Nanobody edits against a thioredoxin family protein

The surface covered by the binder lay on a thioredoxin family protein from Alkalibacillus and took in a strand, two loops and parts of nearby helices. It offered a mixture of hydrophobic and charged side chains.

The target sequence, possibly one domain of the protein, was: MSQTETLQSIEEVRAFVAENDHALLFISSQGCSVCSALWPRIQDELETYDNIALGYVDVDEVKEVSGEYLVFTAPITLVFQNQKEVMREDRFIRIEAFSEKMDLMLT

The binder was a nanobody of 118 residues that began as: QVQLQESGGGLVQAGGSLRLSCAASGTIISYYDAGWYRQAPGKERELVAGIDVDGGTNYADSVKSRFTISRDNAKNTVYLQMNSLKPEDTAVYYCAATETGFGPSGYWGQGTQVTVSS

Predicted starting complex, target first:
Amino acid sequence: MSQTETLQSIEEVRAFVAENDHALLFISSQGCSVCSALWPRIQDELETYDNIALGYVDVDEVKEVSGEYLVFTAPITLVFQNQKEVMREDRFIRIEAFSEKMDLMLT
Amino acid sequence: QVQLQESGGGLVQAGGSLRLSCAASGTIISYYDAGWYRQAPGKERELVAGIDVDGGTNYADSVKSRFTISRDNAKNTVYLQMNSLKPEDTAVYYCAATETGFGPSGYWGQGTQVTVSS
């Protein structure tokens, strides 16, 4: 099963990406209804994998992520493989296409 | 290759205005989420304003109501109108753009200096 963390500092975000061969960052903001709807769907789609870590970040709490990861809007889903950003999706994410790409990456 | 070129920076007195331009080449800028960041000496780079592909905008609280981001598709350019400038707005301002999907995801301009004197 995938593991989920809430990350509360830029140091935690950097460590999270460094410590996992596959990492997903979900970047949310306060008051984002799309974020509240999308995050559970991302978790559900990846629930069965045990080789990816899922991290939740509130950009209003960890402002440094916007500059470090080029986050202009929320939600943003970032996927890292071996510390490199390999995929990025905004609020217009197509869940089926996303899931297919994740399955190819993780299996 | 996508290139972003900022212009319009300079020295201005507090209370004044500047308009920054970000001209894009090698792509159509309206296909990207785009925005303006700034970095003051000794501080982290921070988002100032963003504009998404459908025209939605957002702003840092510190600049809300004073700054306006816009896009002119005919000129392939993103703008930042900065009014009621304060000394704390002094920074290098960067234009940036991102695309979604697999592969390389972000582009930065070279930066333009804005200095607000008291």

Residues were numbered sequentially along each chain, with no antibody numbering scheme. All structures and changes in binding described here were computed, and none was measured. Each variant was made from, and compared with, the best design up to that point, called the parent sequence. The starting nanobody had no reliable modelled position on the target.

The first variant combined Asp54Arg in the binder's CDR2 with Gly101Leu and Tyr107Leu in CDR3. None of the old residues had contacts that could be trusted. Predicted binding was weaker, and the edits were dropped. The variant could not be placed reliably either, so the comparison said little about any one position.

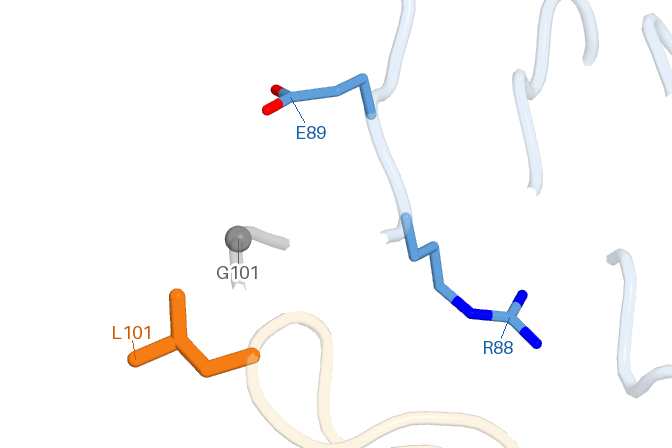
Gly101Leu is shown near target Arg88 and Glu89, with the old side chain in gray, the new one in orange and target residues in blue. The close-ups each come from a single predicted structure, whose polar contacts are dashed; the text counts only contacts that most of the models share.

Another variant joined Asp54Tyr in CDR2 to Glu99Arg and Phe102Leu in CDR3, again at positions without established contacts. The modelled interaction got much stronger, and this became the parent sequence. The nanobody now had a well-defined position. Tyr54 hydrogen bonded to target Asp90 and lay against target Phe92, Leu102 rested on target Met87 and Lys101, and Arg99 grazed target Arg88. Tyrosine's hydroxyl and ring plausibly suited an acid beside an aromatic residue, but the gain belonged to the three edits together.

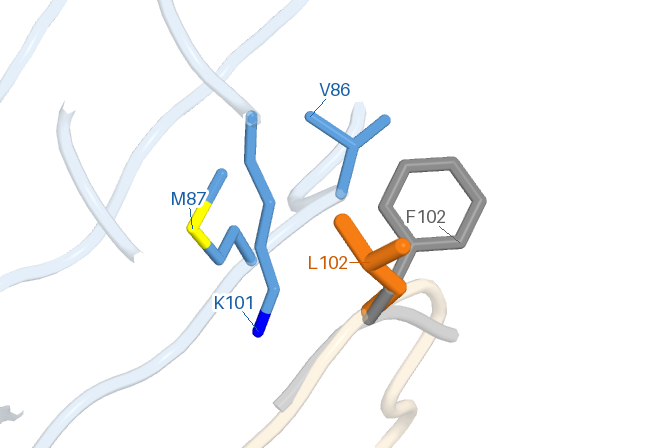
Phe102Leu is shown with target Val86, Met87 and Lys101.

Arg99Gly removed the CDR3 side chain that made only glancing contact with target Arg88. By the model, the variant was far less likely to bind, and it lost its defined placement. So slight a contact did not explain this result. Glycine may have made the loop too flexible to hold its shape.

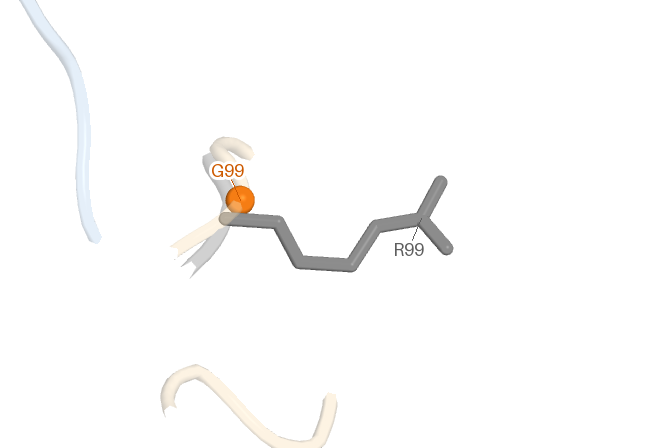
Arg99Gly is shown with no target residue close enough to be drawn.

In CDR1, Asp33Leu replaced an acid that lay against target Phe72. The edit was predicted to diminish binding, so Asp33 stayed. Leucine still met Phe72, but binder Asp52 lost a salt bridge to target Arg91, and binder Tyr54 lost its hydrogen bond to target Asp90. A hydrophobic residue might seem the natural partner for a phenyl ring, yet here it apparently disturbed the polar contacts nearby.

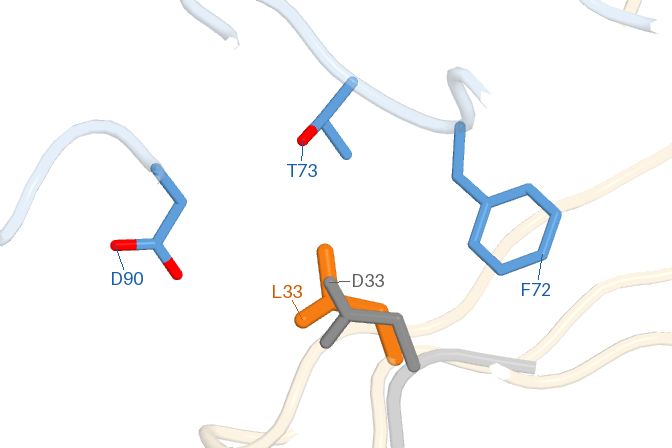
Asp33Leu is shown with target Phe72, Thr73 and Asp90.

Gly101Asp added a charged side chain to a CDR3 residue whose backbone hydrogen bonded to the backbone of target Arg88. Predicted binding was much weaker, and the model could no longer settle on a complex. Close backbone pairing may have left little room for a side chain, or required angles that glycine adopts most easily. Repulsion from target Glu89 was also possible.

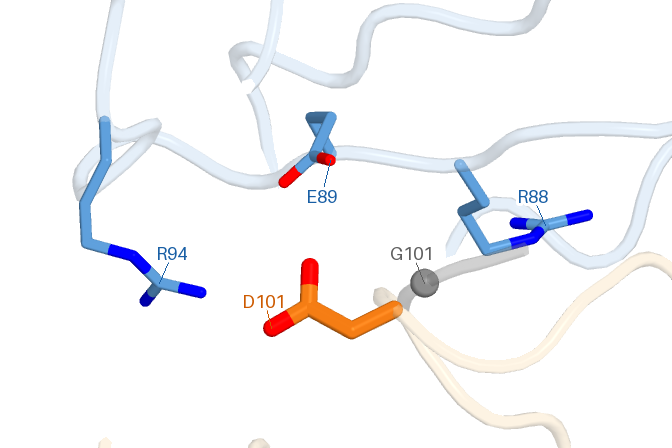
Gly101Asp is shown with target Arg88, Glu89 and Arg94.

Gly101Ile put a branched hydrophobic residue at the same backbone link to target Arg88. The modelled interaction became far weaker, with no dependable placement. Since both an acid and an uncharged residue had fared badly, size or backbone geometry was a likelier common cause than charge. Gly101 was retained.

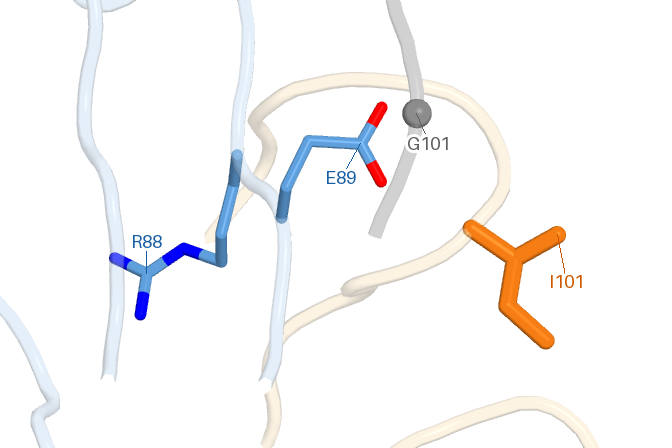
Gly101Ile is shown near target Arg88 and Glu89, with the variant laid onto the parent's pose.

Asp52Asn, in CDR2, exchanged the acid that formed a salt bridge with target Arg91 for its neutral amide. The variant was less likely to bind, by the model, and was set aside. Asn52 made no persistent contact with the target. Because the two side chains are nearly the same size, the negative charge was probably what had held the arginine.

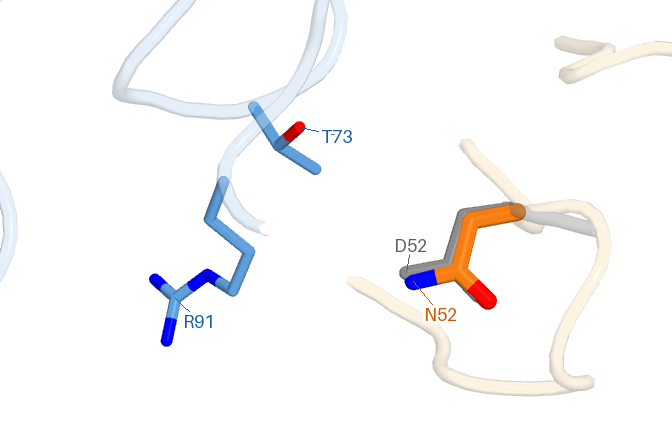
Asp52Asn is shown with target Thr73 and Arg91.

Ala34Val enlarged a CDR1 residue that only brushed target Phe72. This edit was predicted to boost binding and entered the parent sequence. Valine touched Phe72 just as lightly, while binder Thr98 lost a hydrogen bond to target Arg88, so the contacts did not account for the gain. Better packing within the nanobody was one possibility.

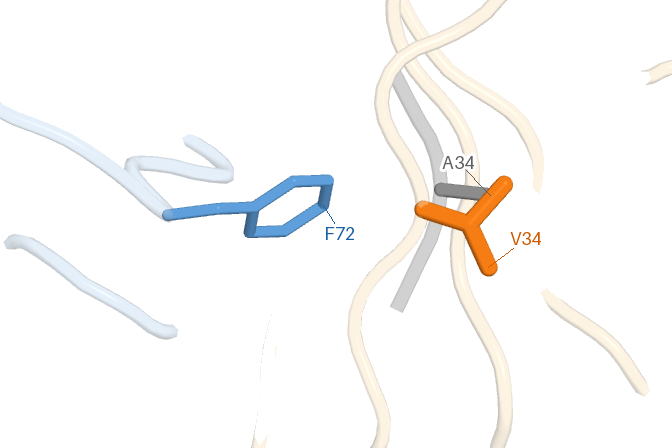
Ala34Val is shown with target Phe72.

Tyr54Glu replaced the CDR2 ring that rested against target Phe92. Predicted binding was weaker, and tyrosine was kept. Glutamate still reached Phe92, but it presumably made a poorer partner than an aromatic ring, and it brought a negative charge near target Asp90.

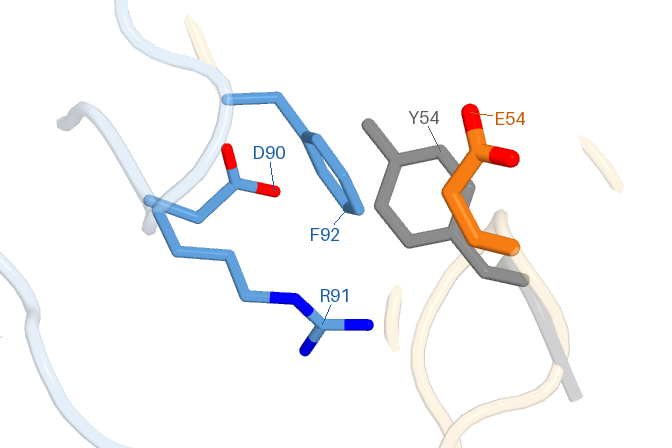
Tyr54Glu is shown with target Asp90, Arg91 and Phe92.

The next variant carried Gly35Pro in CDR1, Asn58Thr in CDR2 and Tyr107Val in CDR3. Gly35 had grazed target Phe72, Asn58 had hydrogen bonded to the backbone of Phe72, and Tyr107 had brushed target Leu70. Together the edits were predicted to diminish binding greatly, and none was kept. The nanobody's position became uncertain. Proline could have distorted the backbone, or the shorter threonine could have missed the hydrogen bond, but the effects could not be separated.

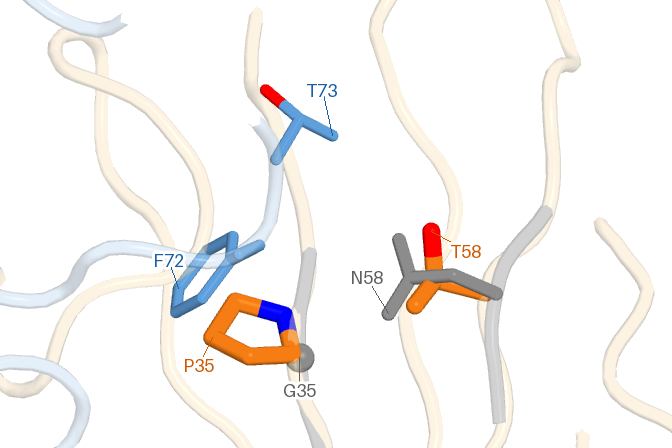
Asn58Thr and Gly35Pro are shown near target Phe72 and Thr73, with the variant laid onto the parent's pose.

Ala97Val added bulk to a CDR3 residue in marginal contact with target Leu70. Predicted binding was essentially unchanged, and the parent sequence kept alanine. Valine made the same faint contact, which suggested that its extra methyl groups fitted without adding useful surface.

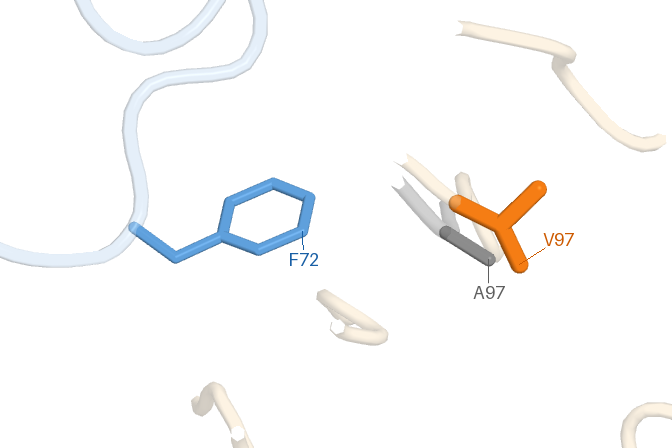
Ala97Val is shown with target Phe72.

Asp33Val and Val34Ile in CDR1 were then combined with Arg99Asn in CDR3. Asp33 had lain against target Phe72, Val34 had skimmed it, and Arg99 had skimmed target Arg88. The modelled interaction got much weaker, no trustworthy complex emerged, and the variant was discarded. Other replacements of Asp33 and Arg99 had each been costly alone, which made these positions suspects without establishing a cause.

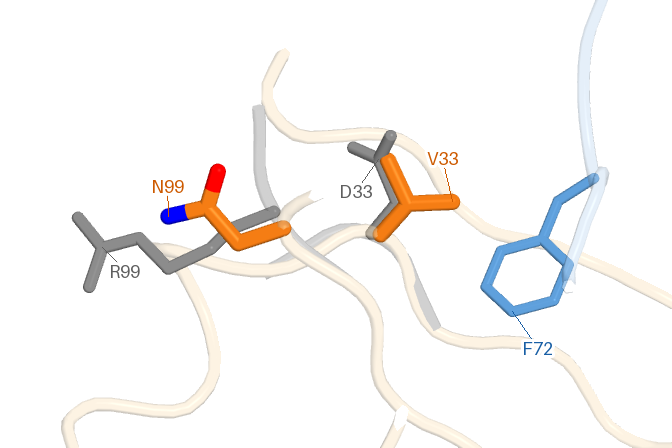
Asp33Val and Arg99Asn are shown near target Phe72, with the variant laid onto the parent's pose.

Thr98Met lengthened a CDR3 side chain that sat against target Leu70, Phe72 and Arg88. By the model, this variant was more likely to bind, and it became the parent sequence. Methionine kept the same partners. Elsewhere, binder Tyr54, Ala96 and Pro104 gained packing against target Asp90, Phe72 and Glu85, respectively, while binder Thr100 lost its contact with target Glu89. A flexible, nonpolar side chain probably fitted better among the leucine, the ring and the aliphatic stem of the arginine.

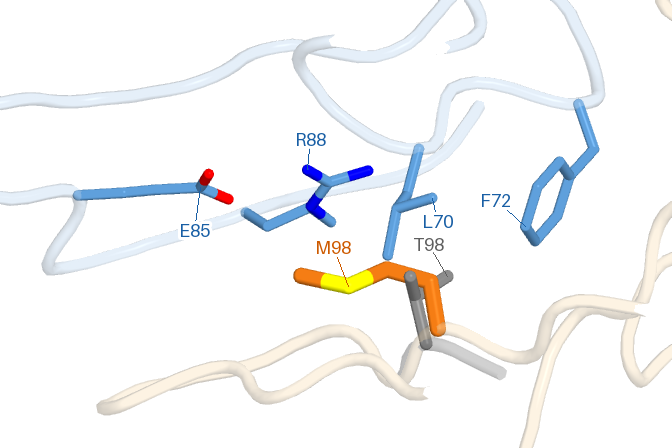
Thr98Met is shown with target Leu70, Phe72, Glu85 and Arg88.

Val34Ile, now on its own, extended the CDR1 residue at the fringe of target Phe72. The modelled interaction stayed about the same, so valine remained. Isoleucine also just grazed the ring, and binder Thr100 regained contact with target Glu89. The position seemed to accept either branched residue, making this edit an unlikely sole cause of the loss in the earlier combination.

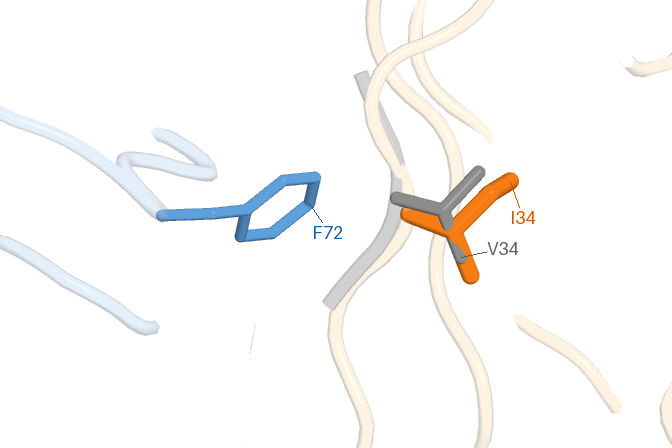
Val34Ile is shown with target Phe72.

Ala97Leu changed the CDR3 alanine that by then lightly touched both target Leu70 and Phe72. Predicted binding was far weaker, the placement became unreliable, and alanine stayed. Valine had been tolerated here in an earlier parent, so the longer leucine may have exceeded the available space and displaced the loop.

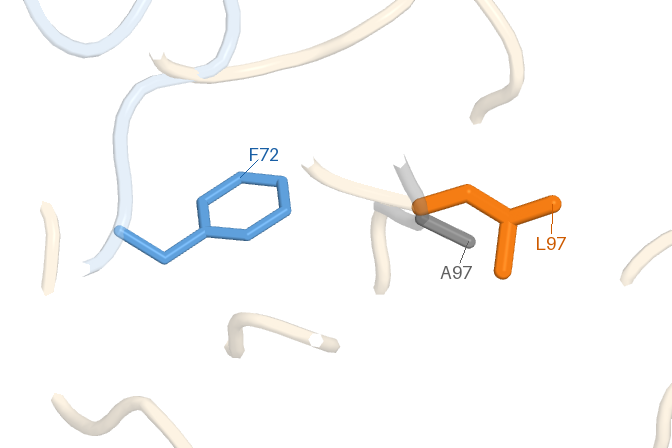
Ala97Leu is shown near target Phe72, with the variant laid onto the parent's pose.

Gly103Asn gave a side chain to the CDR3 residue whose backbone hydrogen bonded to that of target Val86. Predicted binding was stronger, and the edit was carried forward. The backbone bond persisted, and binder Thr100 packed against target Glu89 again. That contact had also returned with Val34Ile without benefit, so it was an incomplete explanation. Asparagine may have steadied the loop by allowing fewer conformations than glycine.

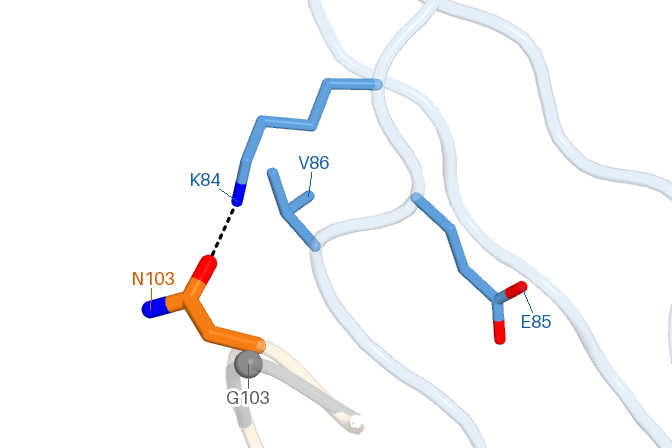
Gly103Asn is shown with target Lys84, Glu85 and Val86.

Gly35Phe, Asn58Phe and Met98Tyr placed an aromatic ring in each CDR. Gly35 had brushed target Phe72, Asn58 had bonded to its backbone, and Met98 had nestled against target Leu70, Phe72 and Arg88. The variant was much less likely to bind, by the model, and was not kept. It had no well-defined position on the target. The rings may have crowded Phe72, and phenylalanine could not supply asparagine's side-chain hydrogen bond, but no edit could be singled out.

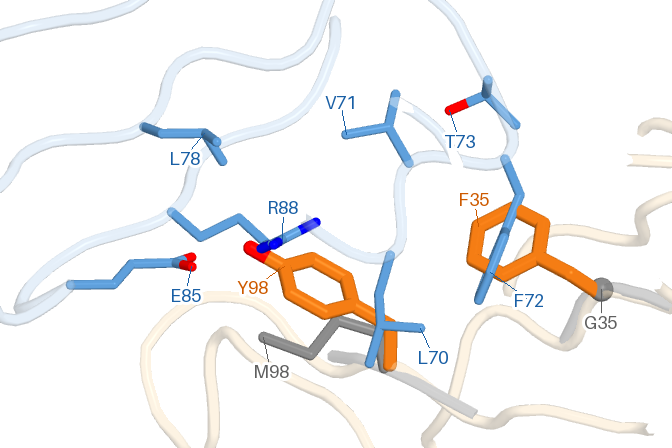
Met98Tyr and Gly35Phe are shown near target Leu70, Phe72 and Arg88, among others, with the variant laid onto the parent's pose.

The best design overall carried Ala34Val, Asp54Tyr, Thr98Met, Glu99Arg, Phe102Leu and Gly103Asn. Its predicted binding was far stronger than that of the starting nanobody, and its interface was modelled with confidence.

Its sequence was: QVQLQESGGGLVQAGGSLRLSCAASGTIISYYDVGWYRQAPGKERELVAGIDVYGGTNYADSVKSRFTISRDNAKNTVYLQMNSLKPEDTAVYYCAAMRTGLNPSGYWGQGTQVTVSS

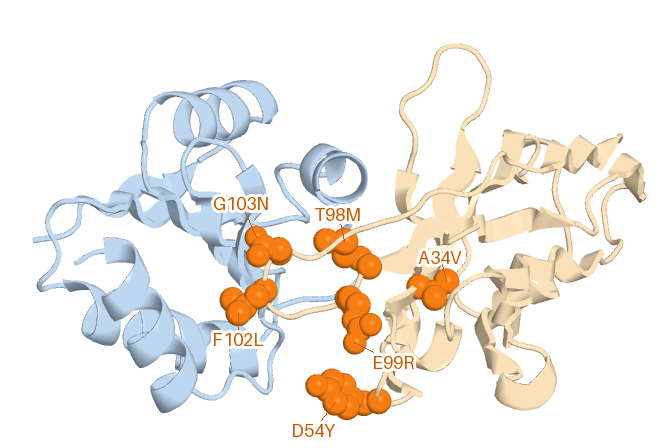
The whole final complex is shown with the target in pale blue, the binder in pale orange and the side chains that differ from the start as orange spheres.

The predictions favored a binder that surrounded target Phe72 and paired with the neighboring strand. Binder Asp33, Tyr37, Leu47, Ala96 and Met98 enclosed Phe72, while Asn58 bonded to its backbone. The framework residues Tyr37 and Trp108, never edited, covered target Ser66, Gly67 and Leu70. Along the strand, binder Gly101 and Asn103 made backbone bonds to target Arg88 and Val86, with Thr100, Leu102 and Pro104 packing alongside.

In side chains, the model preferred flexible, nonpolar methionine at binder position 98, glycine at 101 and asparagine over glycine at 103. It favored tyrosine at 54 for target Asp90 and Phe92, an acid at 52 for target Arg91, aspartate at 33, valine or isoleucine at 34, and arginine at 99 despite its slight contact. It argued against adding a side chain at 101, neutralizing 52, or placing an acid at 54, glycine at 99, leucine at 33 or 97, or several new rings at once around target Phe72.